Engineering a nanobody against a helix-turn-helix regulator

The starting design is a nanobody of 124 residues that rests its CDR2 and CDR3 loops against a helix-turn-helix transcriptional regulator from Enterobacteriaceae. All structures here are predicted, and every change in binding comes from a computational model rather than a measurement. Numbering runs sequentially along each chain and follows no antibody scheme.

Target: MTINDSIATRIIERRAELEMSQNDLACEAGVAPAQISRYESGKTLPRPKMIARLAEALLVPYSWLAYGEGREVGIPSSGRIDLHFNVPKEVRDFFEQKSTEEGVSKEDLFVEMYELFKKNNS

Starting design: QVQLQESGGGLVQAGGSLRLSCAASEHTDSITAMGWFRQAPGKEREFVAAIRGKRGLTYYADSVKGRFTISRDNAKRTQYLQMSSLKPEDTAVYYCAATDRRGYNFYESRFSYWGQGTQVTVSS

Computed backbone of the complex, before any changes:
Amino acid sequence: MTINDSIATRIIERRAELEMSQNDLACEAGVAPAQISRYESGKTLPRPKMIARLAEALLVPYSWLAYGEGREVGIPSSGRIDLHFNVPKEVRDFFEQKSTEEGVSKEDLFVEMYELFKKNNS
Amino acid sequence: QVQLQESGGGLVQAGGSLRLSCAASEHTDSITAMGWFRQAPGKEREFVAAIRGKRGLTYYADSVKGRFTISRDNAKRTQYLQMSSLKPEDTAVYYCAATDRRGYNFYESRFSYWGQGTQVTVSS
Repeated sequence: MTINDSIATRIIERRAELEMSQNDLACEAGVAPAQISRYESGKTLPRPKMIARLAEALLVPYSWLAYGEGREVGIPSSGRIDLHFNVPKEVRDFFEQKSTEEGVSKEDLFVEMYELFKKNNS
Repeated sequence: QVQLQESGGGLVQAGGSLRLSCAASEHTDSITAMGWFRQAPGKEREFVAAIRGKRGLTYYADSVKGRFTISRDNAKRTQYLQMSSLKPEDTAVYYCAATDRRGYNFYESRFSYWGQGTQVTVSS
């Protein structure tokens, strides 16, 4: 079974991760619950301003909600600190390819690179 | 200008409970989130919990989820952090925080108002 990678799917999945009802999301985003239901069913595509409000309510970057870019979340992980880099496309593509080849997250790859660098420069 | 004052810190044995309070000098409708951060010796200050919105939705760092509960009493302009099943790694200075900025995250930089901190020490 292939998971549909759409804005509607990302809303449903992220809302579930946060344990939010549709009513909770509607209240946080400032819209009627029926509108959330329409977005999640795919009947209506949210416009950019609404995507921004939903992303804020779902604690994710606009780019993640709109386009599925990255896996950054707005709740900081204990013992981890979010890092944000502006990198050339080839660097991003390398990490994406390596992540796929090794079956590990890009975050874990970055930590592995740090450990290797630290080991070689201690 | 909102001023925050924590109370309720102290020494507690592992497995114990403690409740922190944070009183605000004034309440404004512009506050978009309130929360708690902590800083252990030699570590970066880290997110613990947040509460936001009219419905009072709550969010927790993975390390405290299921053990800590954030709540608020808007009439008293006070938020609370109920800590249970405390572990030595919970030892830290705990800071109350609030923000009038909108945003998708609970990073430290989003928060504009900070208390001076209260020490929580969990002994083995």

CDR2 faces the target's acidic helical residues D24 and E28, while the aromatic side chains of CDR3 lie along target loop residues 59 to 61 and 72 to 76. The framework adds contacts with target I75, P76 and S78. Each variant is built on the template, the best design so far, and compared with it.

The first variant changes Y to W at position 104 and F to Y at 106, both in CDR3. Y104 touches target L59, V60, P61 and G74 and hydrogen-bonds to E72; F106 touches target L59 and P76 and pairs backbones with G74. The resulting complex is likely far looser than the template's. W104 spreads to target V73 but lacks the E72 hydrogen bond, and Y106 loses target P76. These losses may contribute, although they hardly explain so large a drop.

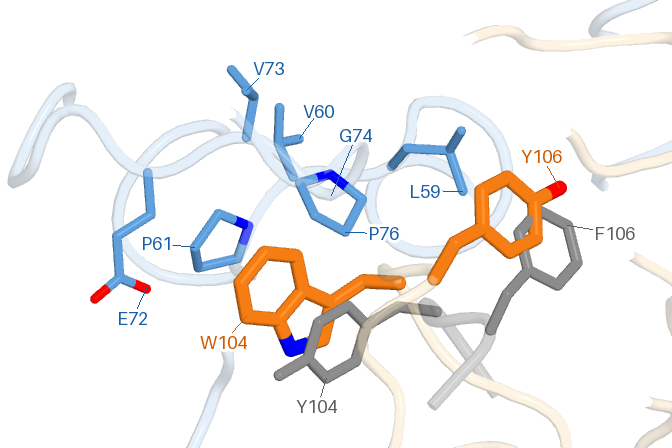
Y to W at 104 and F to Y at 106 beside target L59, E72, G74 and P76, with old side chains gray, new ones orange and target residues blue. The close-ups each come from a single predicted structure, whose polar contacts are dashed; the discussion ignores those that don't recur across predictions.

Next, CDR2 takes R to K at position 52, G to Q at 53 and L to E at 57. R52 forms a salt bridge with target E28 and hydrogen-bonds to the backbone of E56 and A57. G53 grazes target E28, and L57 lies against target M20, D24 and E28. Should these substitutions be adopted, the target is predicted to be held far more weakly. No reliable binding arrangement emerges, but a carboxylate at 57 would plausibly be repelled by its acidic neighbours.

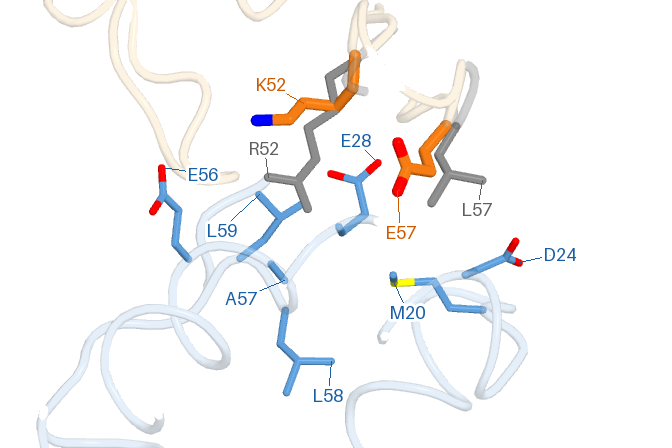
R to K at 52 and L to E at 57, overlaid on the template's pose, near target M20, D24 and E28.

Another variant combines R to K at position 52, Y to R at 59 and Y to F at 107. Y59 touches target L18, L59 and I75, while Y107 rests on target P76 and hydrogen-bonds to D82 and the V73 backbone. With these in place, the target is expected to be engaged far worse, and the pose is uncertain. Phenylalanine lacks tyrosine's hydroxyl, and lysine offers fewer hydrogen-bonding geometries than arginine; either could matter.

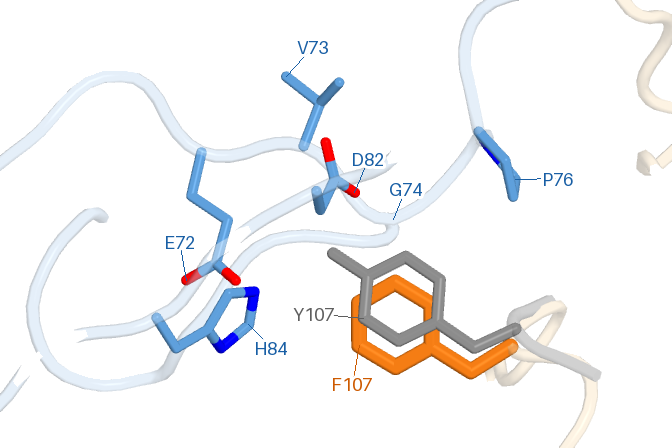
Y to F at 107, overlaid on the template's pose, near target V73, P76 and D82.

Now consider R to K at position 55, T to A at 58 and F to Y at 106. R55 touches target C27 and forms a salt bridge with D24, T58 has no lasting contact, and F106 sits on target L59 and P76. This complex is likely much looser, with no dependable pose. The substitutions are chemically mild, and the contacts do not explain the result.

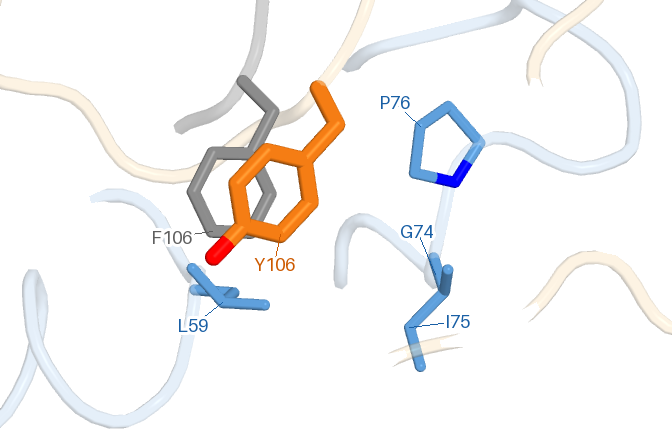
F to Y at 106 near target L59, G74, I75 and P76.

The following variant pairs Y to N at position 59, which touches target L18, L59 and I75, with Y to W at 104, over the target's loops. With both adopted, the model expects the target to be held more tightly. N59 touches only target I75, while W104 covers target V60, P61, E72, V73 and G74. The broad indole may suit this loop surface, though tryptophan also appeared in the first variant, so its companions seem to matter. Both substitutions enter the template.

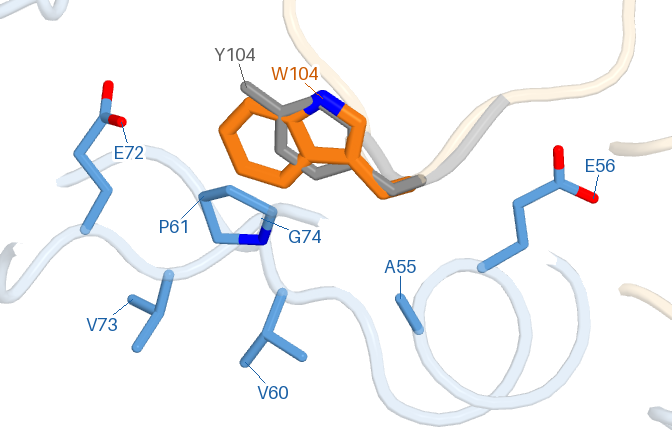
Y to W at 104 near target V60, P61, E72, V73 and G74.

On this template come R to S at position 52, L to I at 57 and G to L at 103. R52 still bridges to target E28, L57 touches target D24 and E28, and G103 brushes target E56. Predicted engagement is far worse, and the binder cannot be placed reliably. Serine has neither arginine's charge nor its reach, and leucine may restrict a loop that glycine leaves flexible.

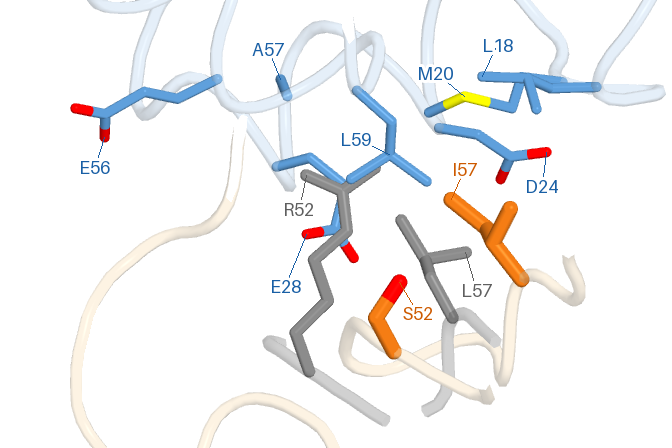
R to S at 52 and L to I at 57 near target D24, E28, E56 and A57.

In CDR3, the next substitutions are N to K at position 105 and Y to K at 107. N105 touches target G74, and Y107 contacts target V73, P76 and D82. The complex bearing both lysines is likely far looser, and its geometry is unresolved. Although target D82 is acidic, a flexible charged chain may substitute poorly for a ring lying against proline.

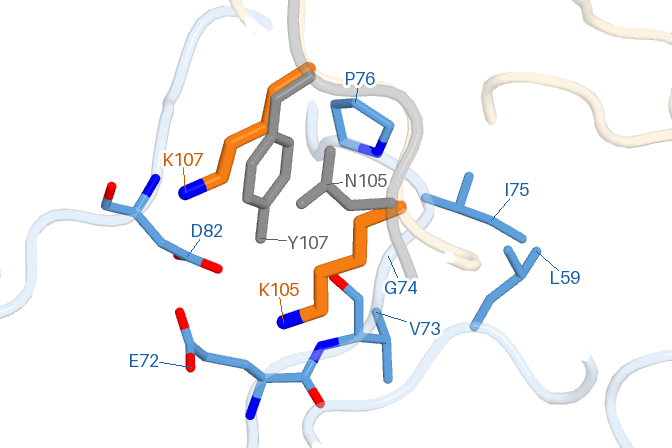
N to K at 105 and Y to K at 107, overlaid on the template's pose, near target G74, P76 and D82.

A further variant carries R to N at positions 52 and 55, and F to I at 106. The arginines pair with target E28 and D24 respectively, and F106 touches target L59 and P76. Should this set be adopted, the predicted hold is much weaker, without a trustworthy pose. Removing both salt bridges and an aromatic ring at once leaves several possible causes.

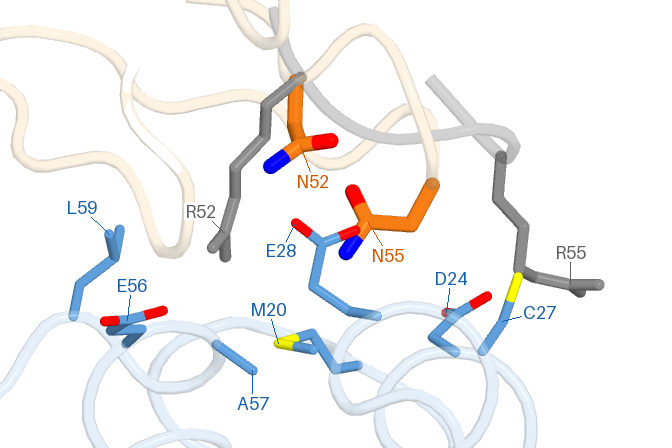
R to N at 52 and 55, overlaid on the template's pose, near target D24, C27 and E28.

R to K at position 52 returns, now with L to I at 57 and Y to S at 107. The old residues contact target E28, D24 and P76, among others. The target is expected to be engaged far worse, in no well-defined orientation. Lysine keeps the charge and serine keeps a hydroxyl, but both may lack the shape needed to deliver them.

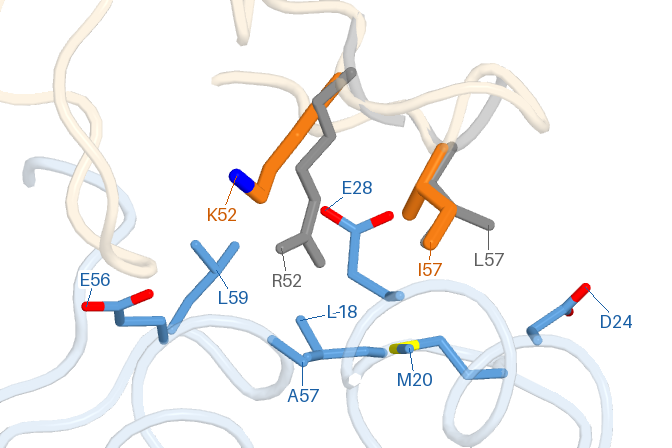
R to K at 52 and L to I at 57, overlaid on the template's pose, near target D24, E28 and A57.

R to T at position 52 and G to Y at 53 alter neighbours that face target E28, the first through a salt bridge and the second only glancingly. This complex is likely far looser and has no settled pose. Threonine cannot supply the salt bridge, and tyrosine may crowd the loop.

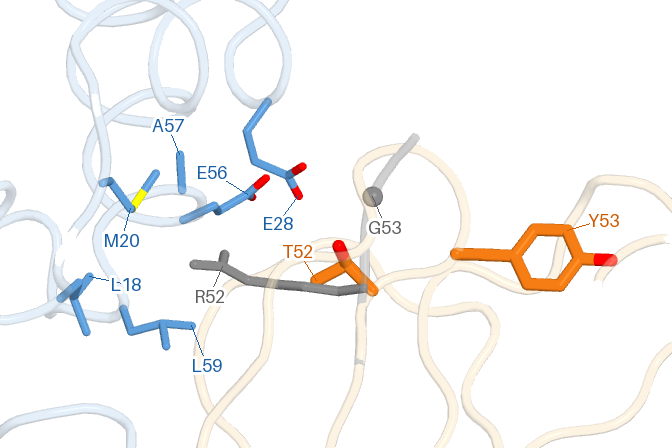
R to T at 52 and G to Y at 53, overlaid on the template's pose, near target E28, E56 and A57.

Next come N to L at position 59, beside target I75, and Y to I at 107, beside target V73, P76 and D82. If they are adopted, the target is predicted to be held far more weakly. The arrangement is uncertain, but isoleucine cannot make a side-chain hydrogen bond, and added hydrophobicity at 59 apparently offers no rescue.

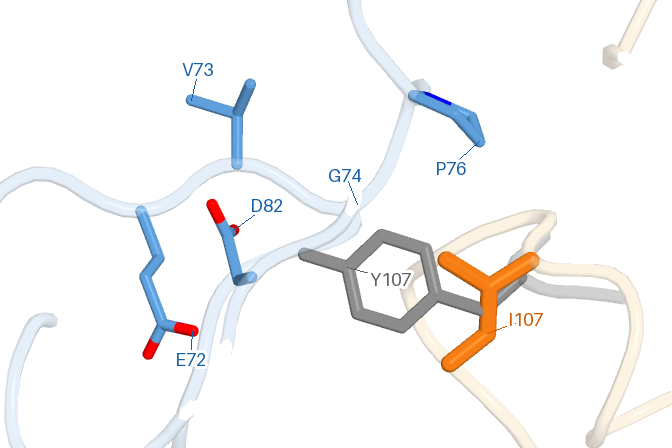
Y to I at 107, overlaid on the template's pose, near target V73, P76 and D82.

Another combination is G to W at position 53, G to S at 103 and W to Y at 104. The glycines lightly touch target E28 and E56 respectively, and W104 spans the target's loops. Modelled engagement is far worse, with no credible pose. Since the starting design accommodates Y104, suspicion leans toward the lost glycines, though nothing isolates them.

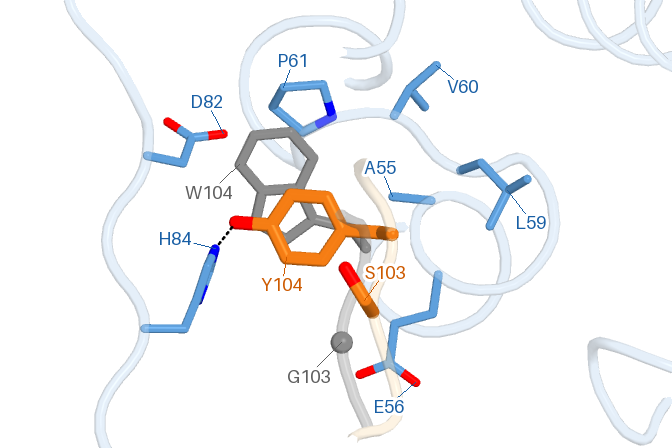
W to Y at 104 and G to S at 103 near target E56, L59, V60 and P61.

Back in CDR2, a variant makes G to R at position 53, R to Y at 55 and N to I at 59. The old residues meet, in turn, target E28, D24 with C27, and I75. The complex is likely much looser, and its structure is in doubt. Even a positive charge near target E28 does not help this set, perhaps because position 53 has little room.

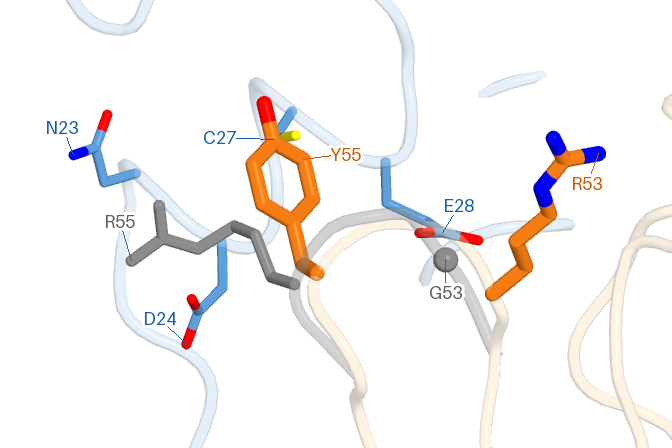
R to Y at 55 and G to R at 53, overlaid on the template's pose, near target D24, C27 and E28.

R to S at position 55 and L to I at 57, both in contact with target D24, are then joined by Y to R at 107, over target P76 and D82. Adopting them is expected to weaken the hold greatly, and no convincing pose is found. As with lysine, a positive charge at 107 may not make up for the missing ring.

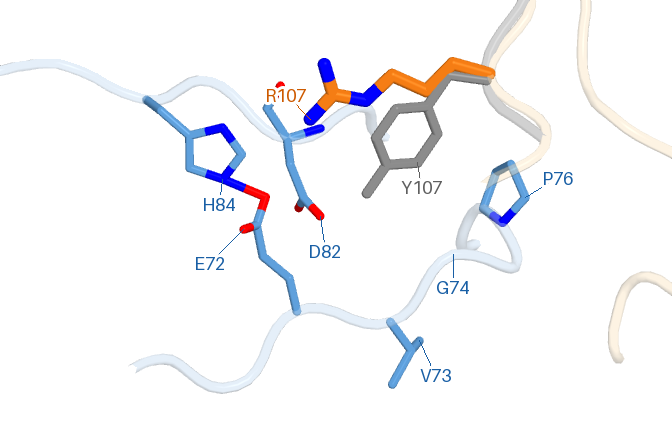
Y to R at 107, overlaid on the template's pose, near target V73, P76 and D82.

The next variant has T to I at position 32, R to T at 55 and F to Y at 106. T32, in CDR1, makes no stable contact; R55 touches target C27 and pairs with D24; F106 touches target L59 and P76. With these in place, the target is predicted to be engaged better than by the template. T55 trades the salt bridge for side-chain and backbone hydrogen bonds to target E28, which K54 now also touches. Y106 keeps target L59 and G74 but loses P76, and I32 remains out of contact. R52 gives up its bond to the target E56 backbone, and L57 leaves target E28. The new hydrogen bonds plausibly outweigh these losses, particularly as Y106 also occurs in two much poorer variants, but no single substitution can be credited. All three enter the template.

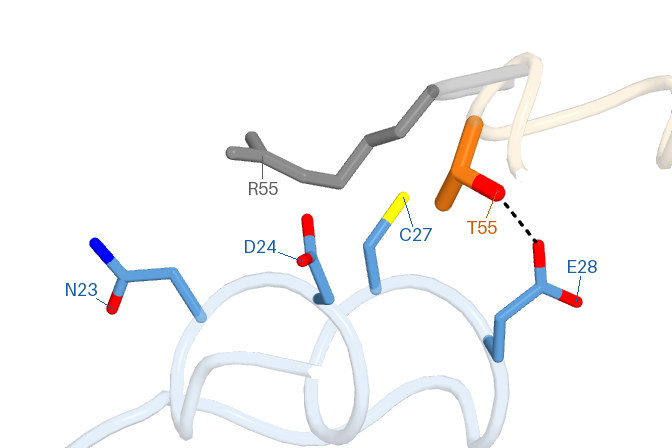
R to T at 55 near target N23, D24, C27 and E28.

Then come R to L at position 52, T to R at 55 and Y to L at 106. R52 and T55 both bond to target E28, and Y106 lies on target L59. The complex is likely far looser, and the binder's placement is unreliable. Dismantling the polar network around target E28 is a reasonable explanation, though an aromatic ring is lost too.

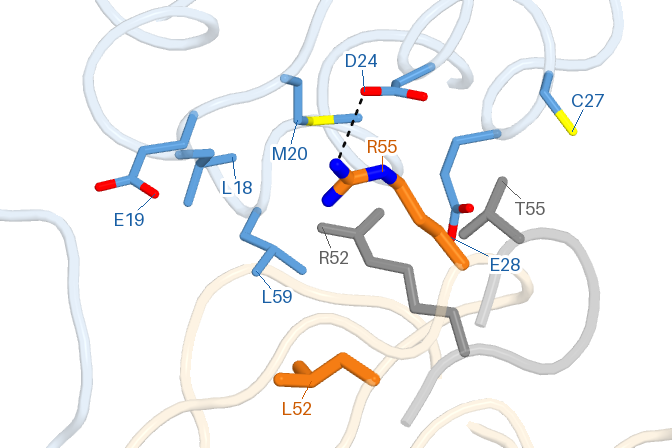
T to R at 55 and R to L at 52 near target D24, C27, E28 and L59.

K to S at position 54 and L to Y at 57 replace residues that touch target C27 and E28, and target M20 and D24, respectively. Should the pair be adopted, the target is predicted to be held more weakly. Y57 keeps target M20 and hydrogen-bonds to the L18 backbone, but S54 makes no lasting contact. T55 loses its backbone bond to target E28, and R52 shifts from target L59 to A57. A looser grip on the helix probably outweighs the new bond.

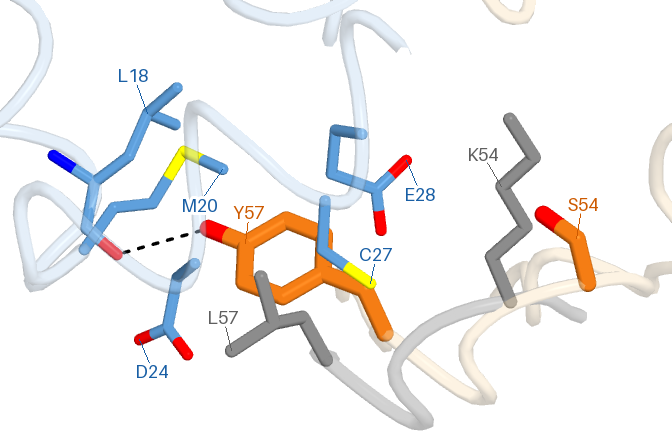
L to Y at 57 and K to S at 54 near target L18, M20, C27 and E28.

The best design overall therefore carries T to I at 32, R to T at 55, Y to N at 59, Y to W at 104 and F to Y at 106. It is predicted to bind far better than the starting design, through a confidently modelled interface.

Final design: QVQLQESGGGLVQAGGSLRLSCAASEHTDSIIAMGWFRQAPGKEREFVAAIRGKTGLTNYADSVKGRFTISRDNAKRTQYLQMSSLKPEDTAVYYCAATDRRGWNYYESRFSYWGQGTQVTVSS

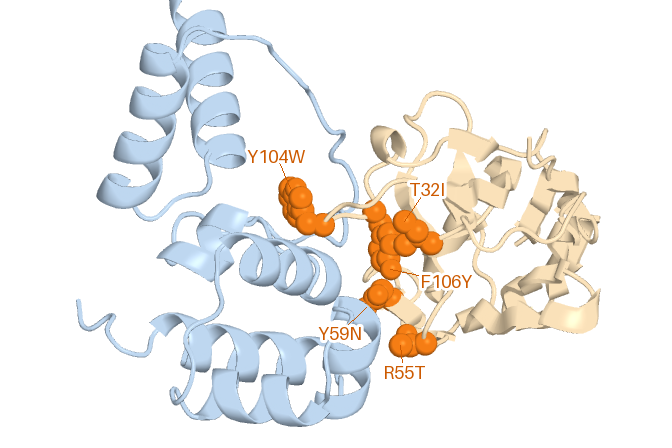
The final complex, with the target pale blue, the binder pale orange and side chains that differ from the start as orange spheres.

Against this target, the predictions favor a CDR2 that surrounds target E28: arginine at 52 for a salt bridge and a backbone hydrogen bond, lysine at 54 alongside, and threonine at 55 for further hydrogen bonds. Leucine suits position 57, against target M20, and asparagine suffices at 59. In CDR3, they favor R102 paired with target E56 and aromatic residues along the target's loops: tryptophan at 104, tyrosine at 106 with its backbone bonded to target G74, and tyrosine at 107 over target P76.

The changes to avoid are replacing R52 or Y107, even conservatively, adding side chains at glycines 53 and 103, and losing the ring at 106. Every variant that does so is predicted to bind far worse, though each carries several substitutions, so these cautions rest on recurring patterns rather than isolated effects.